A nanobody against a PaaI family thioesterase, one mutation at a time

The patch of target that this binder covered was mostly a helix, with two loop stretches beside it. The helix offered Ala9, Glu10, Ala13, Leu14, Arg16, Gly17 and Gly18; the loops offered Lys5, Leu6, Ala77 and Leu79. So the surface was largely small and greasy, with a few charges around it. The target was a PaaI family thioesterase from Nevskiaceae, possibly only one domain of it; enzymes of this family cleave thioester bonds.

Target sequence: MAELKLSAAEVQALIRGGLPAAAQHGVEIAQVTPHESRIRVPFHEGMLRPGGVISGPTLFAAADTAMYALVLARAGAQLMAVTSNMTINFLNKAAAGDVLGHARLLKFGRRLVVMDVALSTGAAPEVVVAHATGSYALPMA

The binder was a nanobody, a single antibody domain that reaches its target mainly through three loops, CDR1, CDR2 and CDR3. Residues were numbered straight along each chain.

Starting design: DVQLVESGGGLVQPGGSLRLSCAASESLSSIRVMAWYRQGPGEQRELVAVISNNGITDYADSVKGRFTISRDNAKNMVYLLMSNLRPEDTAVYYCNRLSKRPWGQGTQVTVSS

A model of the two together, with the target as the first chain:
Amino acid sequence: MAELKLSAAEVQALIRGGLPAAAQHGVEIAQVTPHESRIRVPFHEGMLRPGGVISGPTLFAAADTAMYALVLARAGAQLMAVTSNMTINFLNKAAAGDVLGHARLLKFGRRLVVMDVALSTGAAPEVVVAHATGSYALPMA
Amino acid sequence: DVQLVESGGGLVQPGGSLRLSCAASESLSSIRVMAWYRQGPGEQRELVAVISNNGITDYADSVKGRFTISRDNAKNMVYLLMSNLRPEDTAVYYCNRLSKRPWGQGTQVTVSS
């Protein structure tokens, strides 16, 4: 049975505890289910590139965080789980605002967790500004 | 495995304060996140407060502003200072590292007139 090992609050604590920048900027794990995670990266000016849009590196980091959140929620405190790969496509201009990440589980394997992430901003939450696919490697038991 | 022993619970009037302690059998400095949980009668165990090895804290909405978690790595202790206690805070309180089993016996906090 696909069950959660950690709640959204527990996952948030792990991420903020391991990543001081996530704590400083108030990164939020808004929801986890056995198949999805939703995160919010509150807006701050450091997220912008010249031209006033959310930078690619910010979107990439948000996608990675959304995937990690889902891994922790499903696998527990597997703090040594690492990103194996991630490919991101930048689809639309990312207007200034909170960055919203919605990760979906594609495959939960013994050693590899495959996911995708749709990214949007608070200015237009329904518009996907970037989409990533990627995987996390789980440590050997 | 780290052994964790909770203490400091008791009977307290509404509006009162208690300080819970969690003694660890080995160094806390290697444990990234420590937490307090509580479980009321017939309820699921819920996360109350967390503190990371670098001092970052977070709280359940129901206790924000009233509870303070702290850790003393030199003494291998984690504390929960509970202020302005309410009857709904009545529960057995447990400390643990996130997702680690087994649970200790906990410490009973009872808030009543």

Everything here, structures and binding changes alike, was computed by a model judging predicted interfaces; nothing was measured. The model could not place the starting design reliably on the target, so what its side chains touched was unknown. That design was the first working design, and each step was compared with the working design of its moment.

The first step paired two CDR2 mutations, S52E and I56T. Neither old residue had a dependable contact to describe. S52E plus I56T and predicted binding to the target: downward. The new side chains had no reliable placement either. One possible reason is that Glu52 brought a charge and Thr56 gave up greasy surface. The working design stayed as it was.

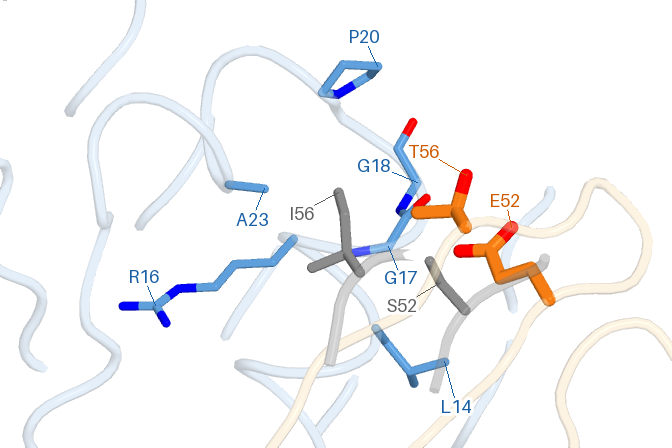
Close-up of S52E and I56T near target residues Leu14, Arg16, Gly17, Gly18, Pro20 and Ala23, with the old side chains gray, the new ones orange and the target's residues blue. Throughout, dashed lines are the polar contacts of just the one model drawn; the text follows the consensus of the predictions, so the two can differ.

The second step joined R32G in CDR1 to S52A in CDR2, again with no trustworthy contacts for the old residues. The variant R32G plus S52A behaved, in the model, as a compromised binder. No contacts emerged to explain it, though both mutations removed side-chain atoms, which may have left less to hold on with. Neither was kept.

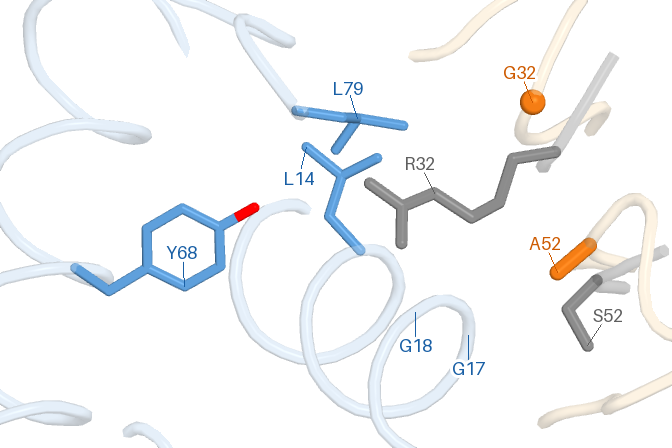
Close-up of R32G and S52A near target residues Leu14, Gly17, Gly18, Tyr68 and Leu79.

The third step was a single mutation in CDR2, D58T. What Asp58 touched was still unresolved. According to the prediction, the D58T variant bound the target worse than the working design. Thr58 had no settled position, so the likeliest clue was the lost negative charge. Asp58 stayed.

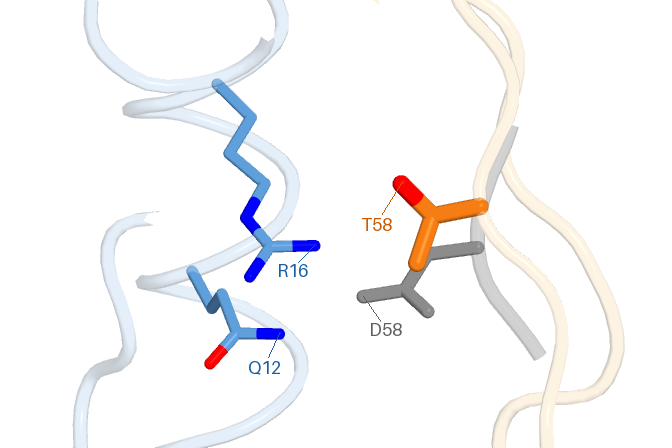
Close-up of D58T near target residues Gln12 and Arg16.

The fourth step combined S52V in CDR2 with S99I in CDR3. Both exchanged a small polar serine for a greasy, branched side chain, and neither serine had a known partner. Predicted binding to the target, given S52V and S99I, dropped. The model showed no firm contacts for either newcomer, so the cause stayed open. Both serines remained.

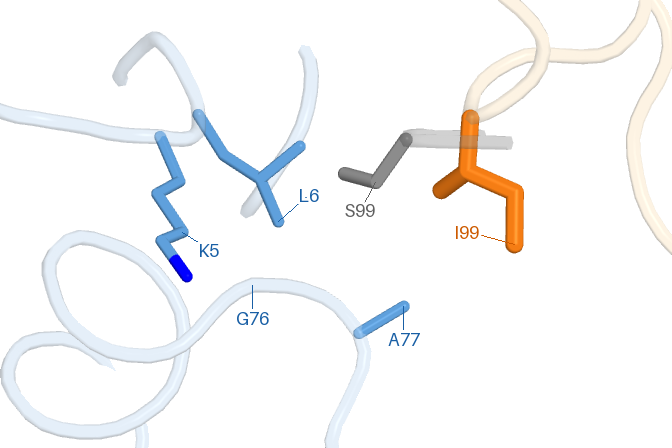
Close-up of S99I near target residues Lys5, Leu6, Gly76 and Ala77.

The fifth step put V50P in CDR2 together with L98N in CDR3, two greasy residues whose surroundings were not yet resolved. Basically, V50P with L98N pushed predicted binding downward. Proline stiffens a loop and asparagine is polar, and either could have hurt; the pair could not be separated here. The working design was unchanged.

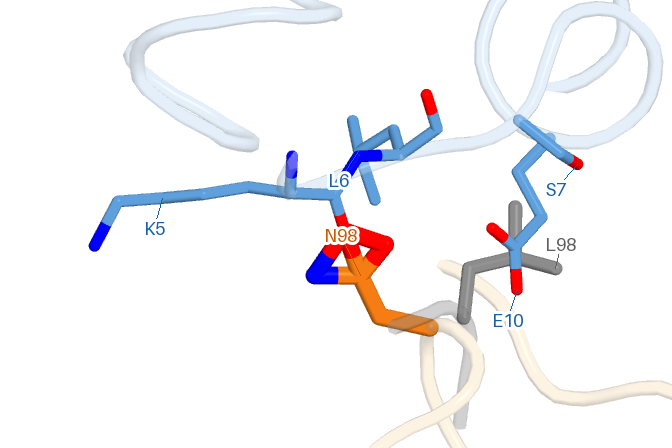
Close-up of L98N near target residues Lys5, Leu6, Ser7 and Glu10, with the old binder laid onto the new pose.

The sixth step changed two neighbors in CDR3, L98S and S99P. Their old contacts were likewise unknown. Relative to the working design, L98S with S99P made the binder a poorer predicted binder of the target. Serine is smaller and more polar than leucine, which may have cost greasy contact, but no reliable pose confirmed it. Leu98 and Ser99 stayed.

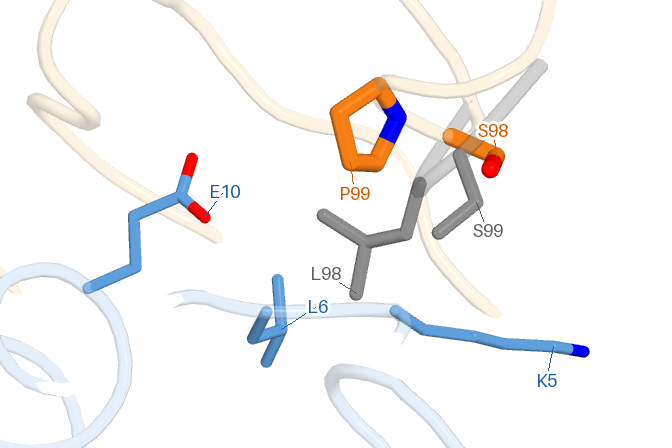
Close-up of L98S and S99P near target residues Lys5, Leu6 and Glu10, with the old binder laid onto the new pose.

The seventh step paired I56N in CDR2 with L98Y in CDR3, both starting from greasy residues without an assigned partner. I56N plus L98Y and expected binding to the target: downward. Asn56 was more polar and Tyr98 bulkier than what they replaced, and either change may have fitted poorly. Neither was carried forward.

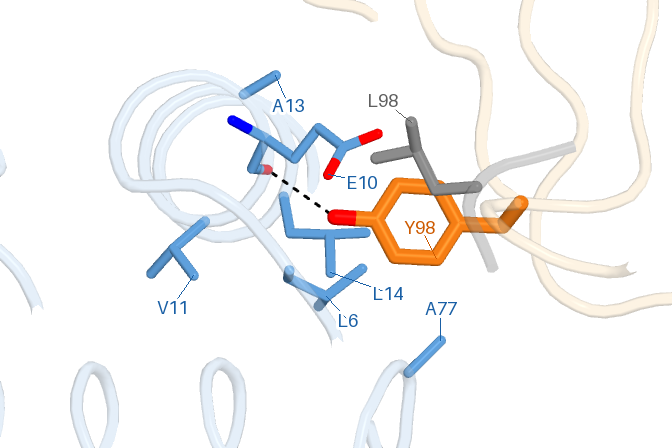
Close-up of L98Y near target residues Leu6, Glu10, Val11, Ala13, Leu14 and Ala77.

The eighth step tried L98N on its own, in CDR3, with Leu98's contacts still undefined. The variant L98N behaved, by prediction, as a compromised binder. So asparagine was unfavorable here even without V50P. Its polar side chain probably suited the position less well than leucine's greasy one, although no dependable contacts backed this up.

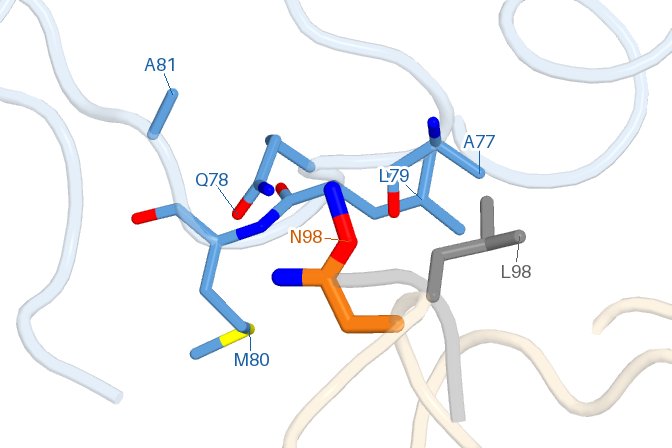
Close-up of L98N near target residues Ala77, Gln78, Leu79, Met80 and Ala81, with the old binder laid onto the new pose.

The ninth step placed two tryptophans, V33W in CDR1 and I56W in CDR2. The old valine and isoleucine had no contacts we could name. According to the prediction, the V33W and I56W variant bound the target worse than the working design. Tryptophan is the largest side chain, and one or both may have been too big for the space. The working design held.

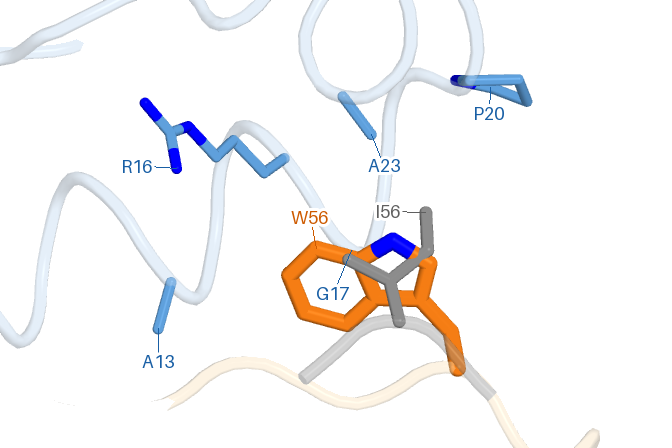
Close-up of I56W near target residues Ala13, Arg16, Gly17, Pro20 and Ala23.

The tenth step was S99L alone, in CDR3, where the role of Ser99 was unclear. Predicted binding to the target, given S99L, dropped. Leucine is larger and greasier than serine, so size or lost polarity may have counted against it, but the model offered no firm contacts to decide. Ser99 stayed.

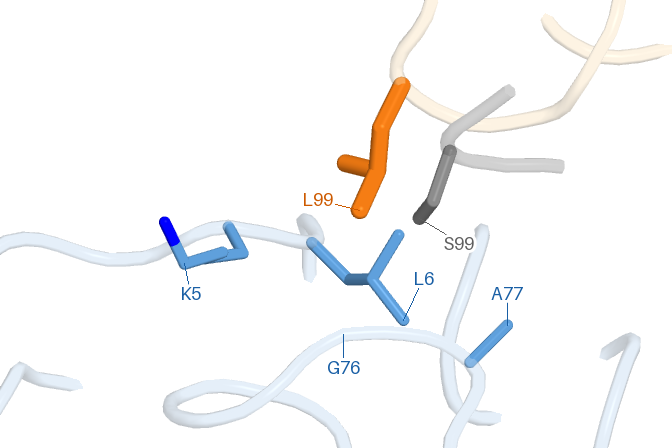
Close-up of S99L near target residues Lys5, Leu6, Gly76 and Ala77.

The eleventh step was L98I, also in CDR3, a swap between two greasy side chains of equal size but different shape. Leu98 had no reliably modelled contact. Basically, L98I pushed predicted binding upward, and by a large margin. The model now set Ile98 against the target's Glu10 and Leu14. Isoleucine branches closer to the backbone, and that shape may have fitted better. L98I joined the working design.

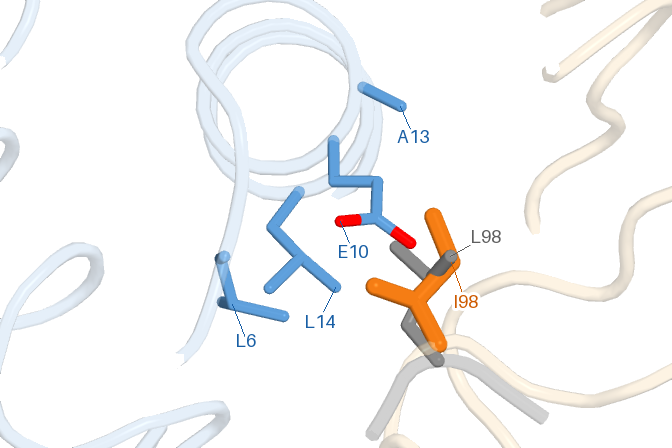
Close-up of L98I near target residues Leu6, Glu10, Ala13 and Leu14.

With the interface now visible, the twelfth step was D58V in CDR2. Asp58 made a hydrogen bond to Gln12 and a salt bridge with Arg16. Relative to the working design, D58V made the binder a far poorer predicted binder of the target. No reliable pose remained for Val58. Valine can replace neither the hydrogen bond nor the charge pairing, which probably explains the loss in this setting. Asp58 was retained.

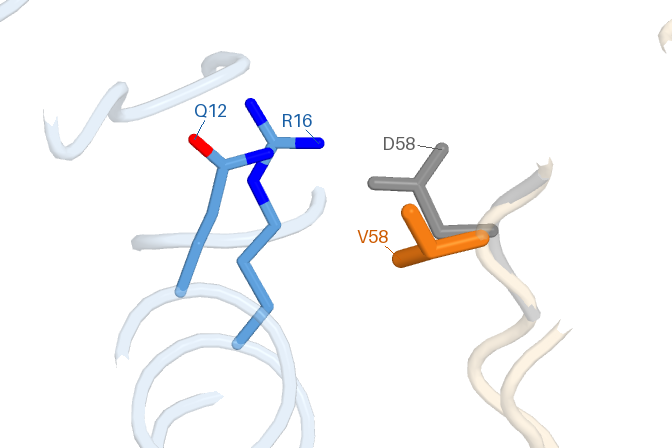
Close-up of D58V near target residues Gln12 and Arg16, with the variant laid onto the earlier design's pose.

The thirteenth step kept D58V and added R32E in CDR1. Besides Asp58's links to Gln12 and Arg16, this removed Arg32, which lay against Gly17, Gly18 and Leu79. R32E plus D58V and modelled binding to the target: sharply downward. Neither new residue could be placed reliably. Losing Asp58's polar links was again a likely cause, while any share due to R32E could not be told apart.

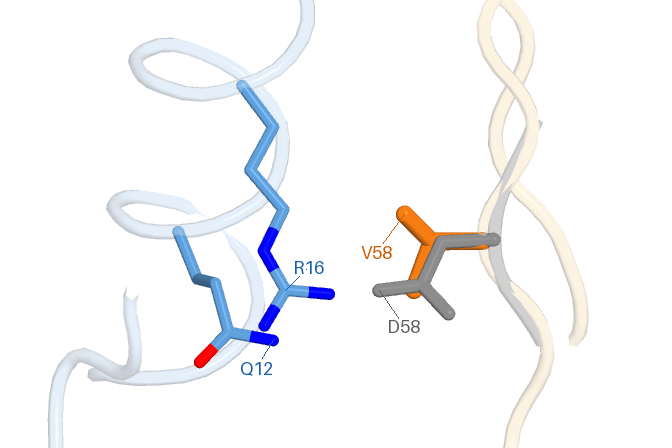
Close-up of D58V near target residues Gln12 and Arg16, with the variant laid onto the earlier design's pose.

The fourteenth step was S52F in CDR2. Ser52 made only slight contact with Gly17. The variant S52F behaved, in the prediction, as a compromised binder. Yet Phe52 lay against Ala13, Leu14 and Gly17, more than serine had reached. Meanwhile Arg32 lost Gly17, Val33 lost Ala13 and Ile56 lost Ala23. The bulky ring perhaps displaced its neighbors, costing more than it gained. Ser52 stayed.

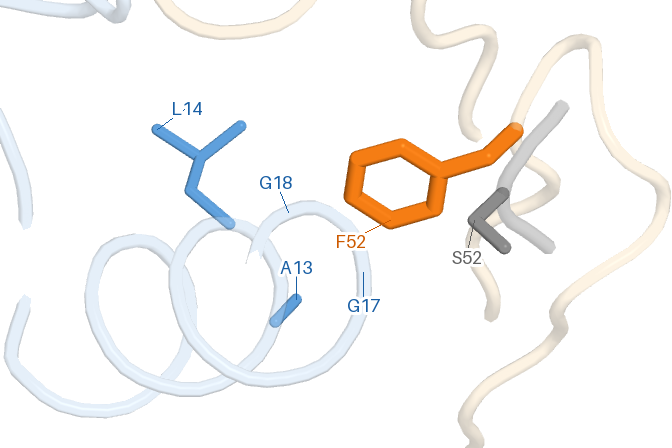
Close-up of S52F near target residues Ala13, Leu14, Gly17 and Gly18.

The fifteenth step made S52F and D58V together. It replaced Ser52, with its slight touch on Gly17, and Asp58, with its links to Gln12 and Arg16. According to the prediction, the S52F and D58V variant bound the target better than the working design. The binder shifted on the surface. Phe52 met Leu14, Gly17 and Leu79, Val58 met Ala13, and Ile56 gained Gly17; Arg32, Val33 and Leu47 each lost a contact. Each mutation had been unfavorable alone, so the gain belonged to the pair, perhaps because two greasy side chains suited the shifted pose. Both were carried forward.

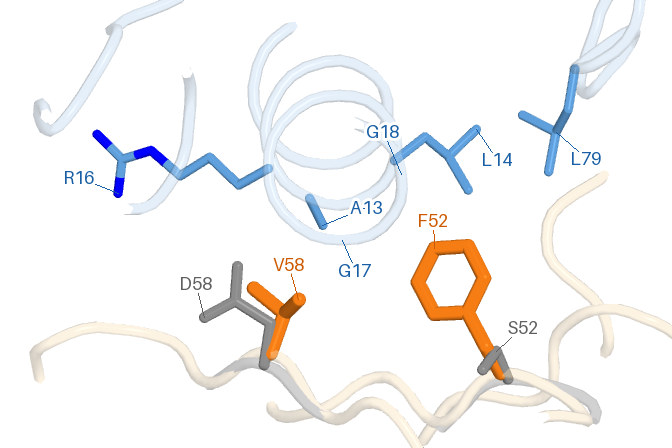
Close-up of S52F and D58V near target residues Ala13, Leu14, Arg16, Gly17, Gly18 and Leu79, with the old binder laid onto the new pose.

The sixteenth step joined S30G in CDR1 to V58Y in CDR2. Ser30 had no lasting contact with the target, while Val58 sat against Ala13. Predicted binding to the target, given S30G and V58Y, dropped steeply. The model no longer placed either position reliably. Tyrosine is much larger than valine and may have been too big beside Ala13, though S30G was not tested separately. Val58 and Ser30 stayed.

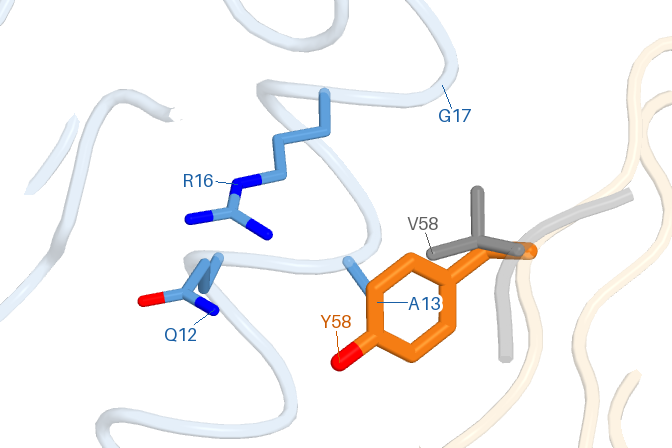
Close-up of V58Y near target residues Gln12, Ala13, Arg16 and Gly17.

The seventeenth step combined R32E in CDR1 with I56P in CDR2. Arg32 rested on Leu79, and Ile56 on Gly17. Basically, R32E with I56P pushed predicted binding upward. Glu32 kept only a faint touch on Leu79, and Pro56 still met Gly17. Phe52 gained Gly18 and Val58 gained Arg16, while Ile98 let go of Leu6. The wider contact in CDR2 may have been what helped, but the two mutations were never separated. Both entered the working design.

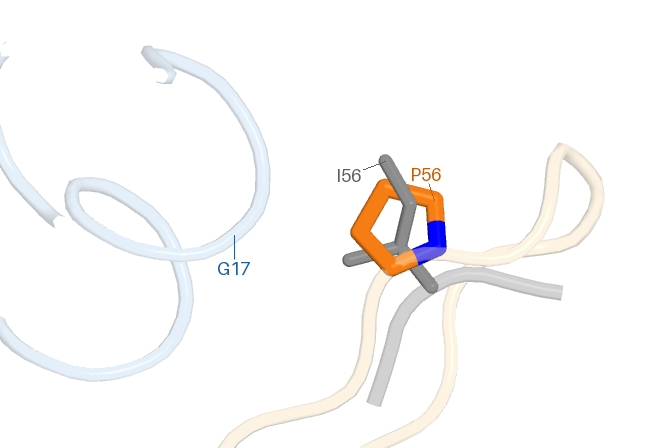
Close-up of I56P near target residue Gly17.

The eighteenth step paired E32Y in CDR1 with F52L in CDR2. Glu32 was grazing Leu79, and Phe52 covered Leu14, Gly17 and Gly18. Relative to the working design, E32Y with F52L made the binder a far poorer predicted binder of the target. Tyr32 did settle on Leu79, but Leu52 kept only Gly17. The smaller, non-aromatic side chain probably covered too little, though E32Y may have contributed. Neither was kept.

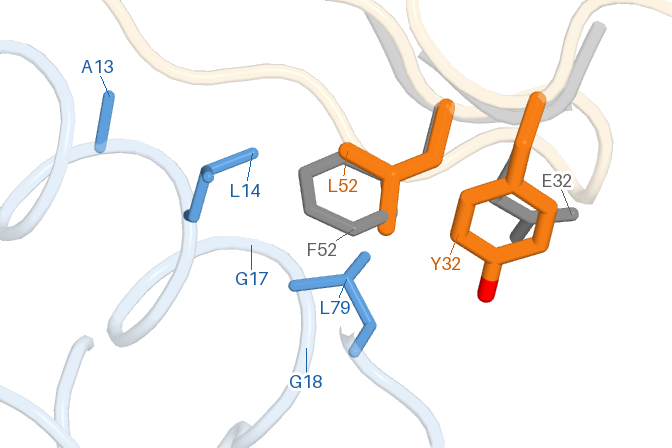
Close-up of F52L and E32Y near target residues Ala13, Leu14, Gly17, Gly18 and Leu79.

The best design overall was therefore the one from step seventeen, carrying R32E, S52F, I56P, D58V and L98I. It was predicted to bind far better than the start, with a confidently modelled interface.

Final design: DVQLVESGGGLVQPGGSLRLSCAASESLSSIEVMAWYRQGPGEQRELVAVIFNNGPTVYADSVKGRFTISRDNAKNMVYLLMSNLRPEDTAVYYCNRISKRPWGQGTQVTVSS

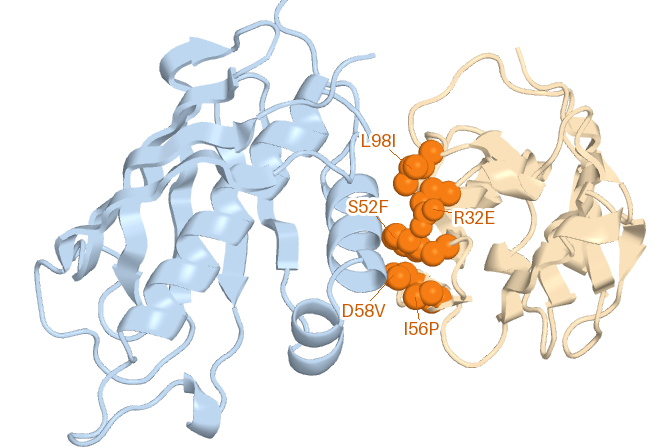
The whole final complex, with the target pale blue, the binder pale orange and the side chains that differ from the start shown as orange spheres.

What, then, did this target want from a binder? The predictions favored a greasy CDR2 laid along the helix. Position 52 called for a broad aromatic side chain over Leu14, Gly17 and Gly18, but only once position 58 was valine, which sat against Ala13 and Arg16. With serine at 52, aspartate at 58 was the better choice, for its links to Gln12 and Arg16. These two positions had to be chosen together.

Position 98 favored isoleucine, against Glu10 and Leu14; asparagine did poorly there on its own, and serine and tyrosine did poorly in company. At 99, the original serine, which met Leu6, was best left alone. Proline at 56, on Gly17, and glutamate at 32 came as a pair, so their separate worth remained unknown. Val33 on Leu14, Val50 on Ala13, and the framework residues Tyr37 and Leu47 on Glu10 completed the contact, with Tyr37 also hydrogen bonding to Glu10; these were worth keeping.

The predictions advised against polar replacements at 98, against trimming Phe52, and against giving up Asp58 without a greasy partner at 52. Bulk was no remedy in itself: tyrosine at 58 and tryptophans at 33 and 56 all appeared in variants that fared worse, though never alone.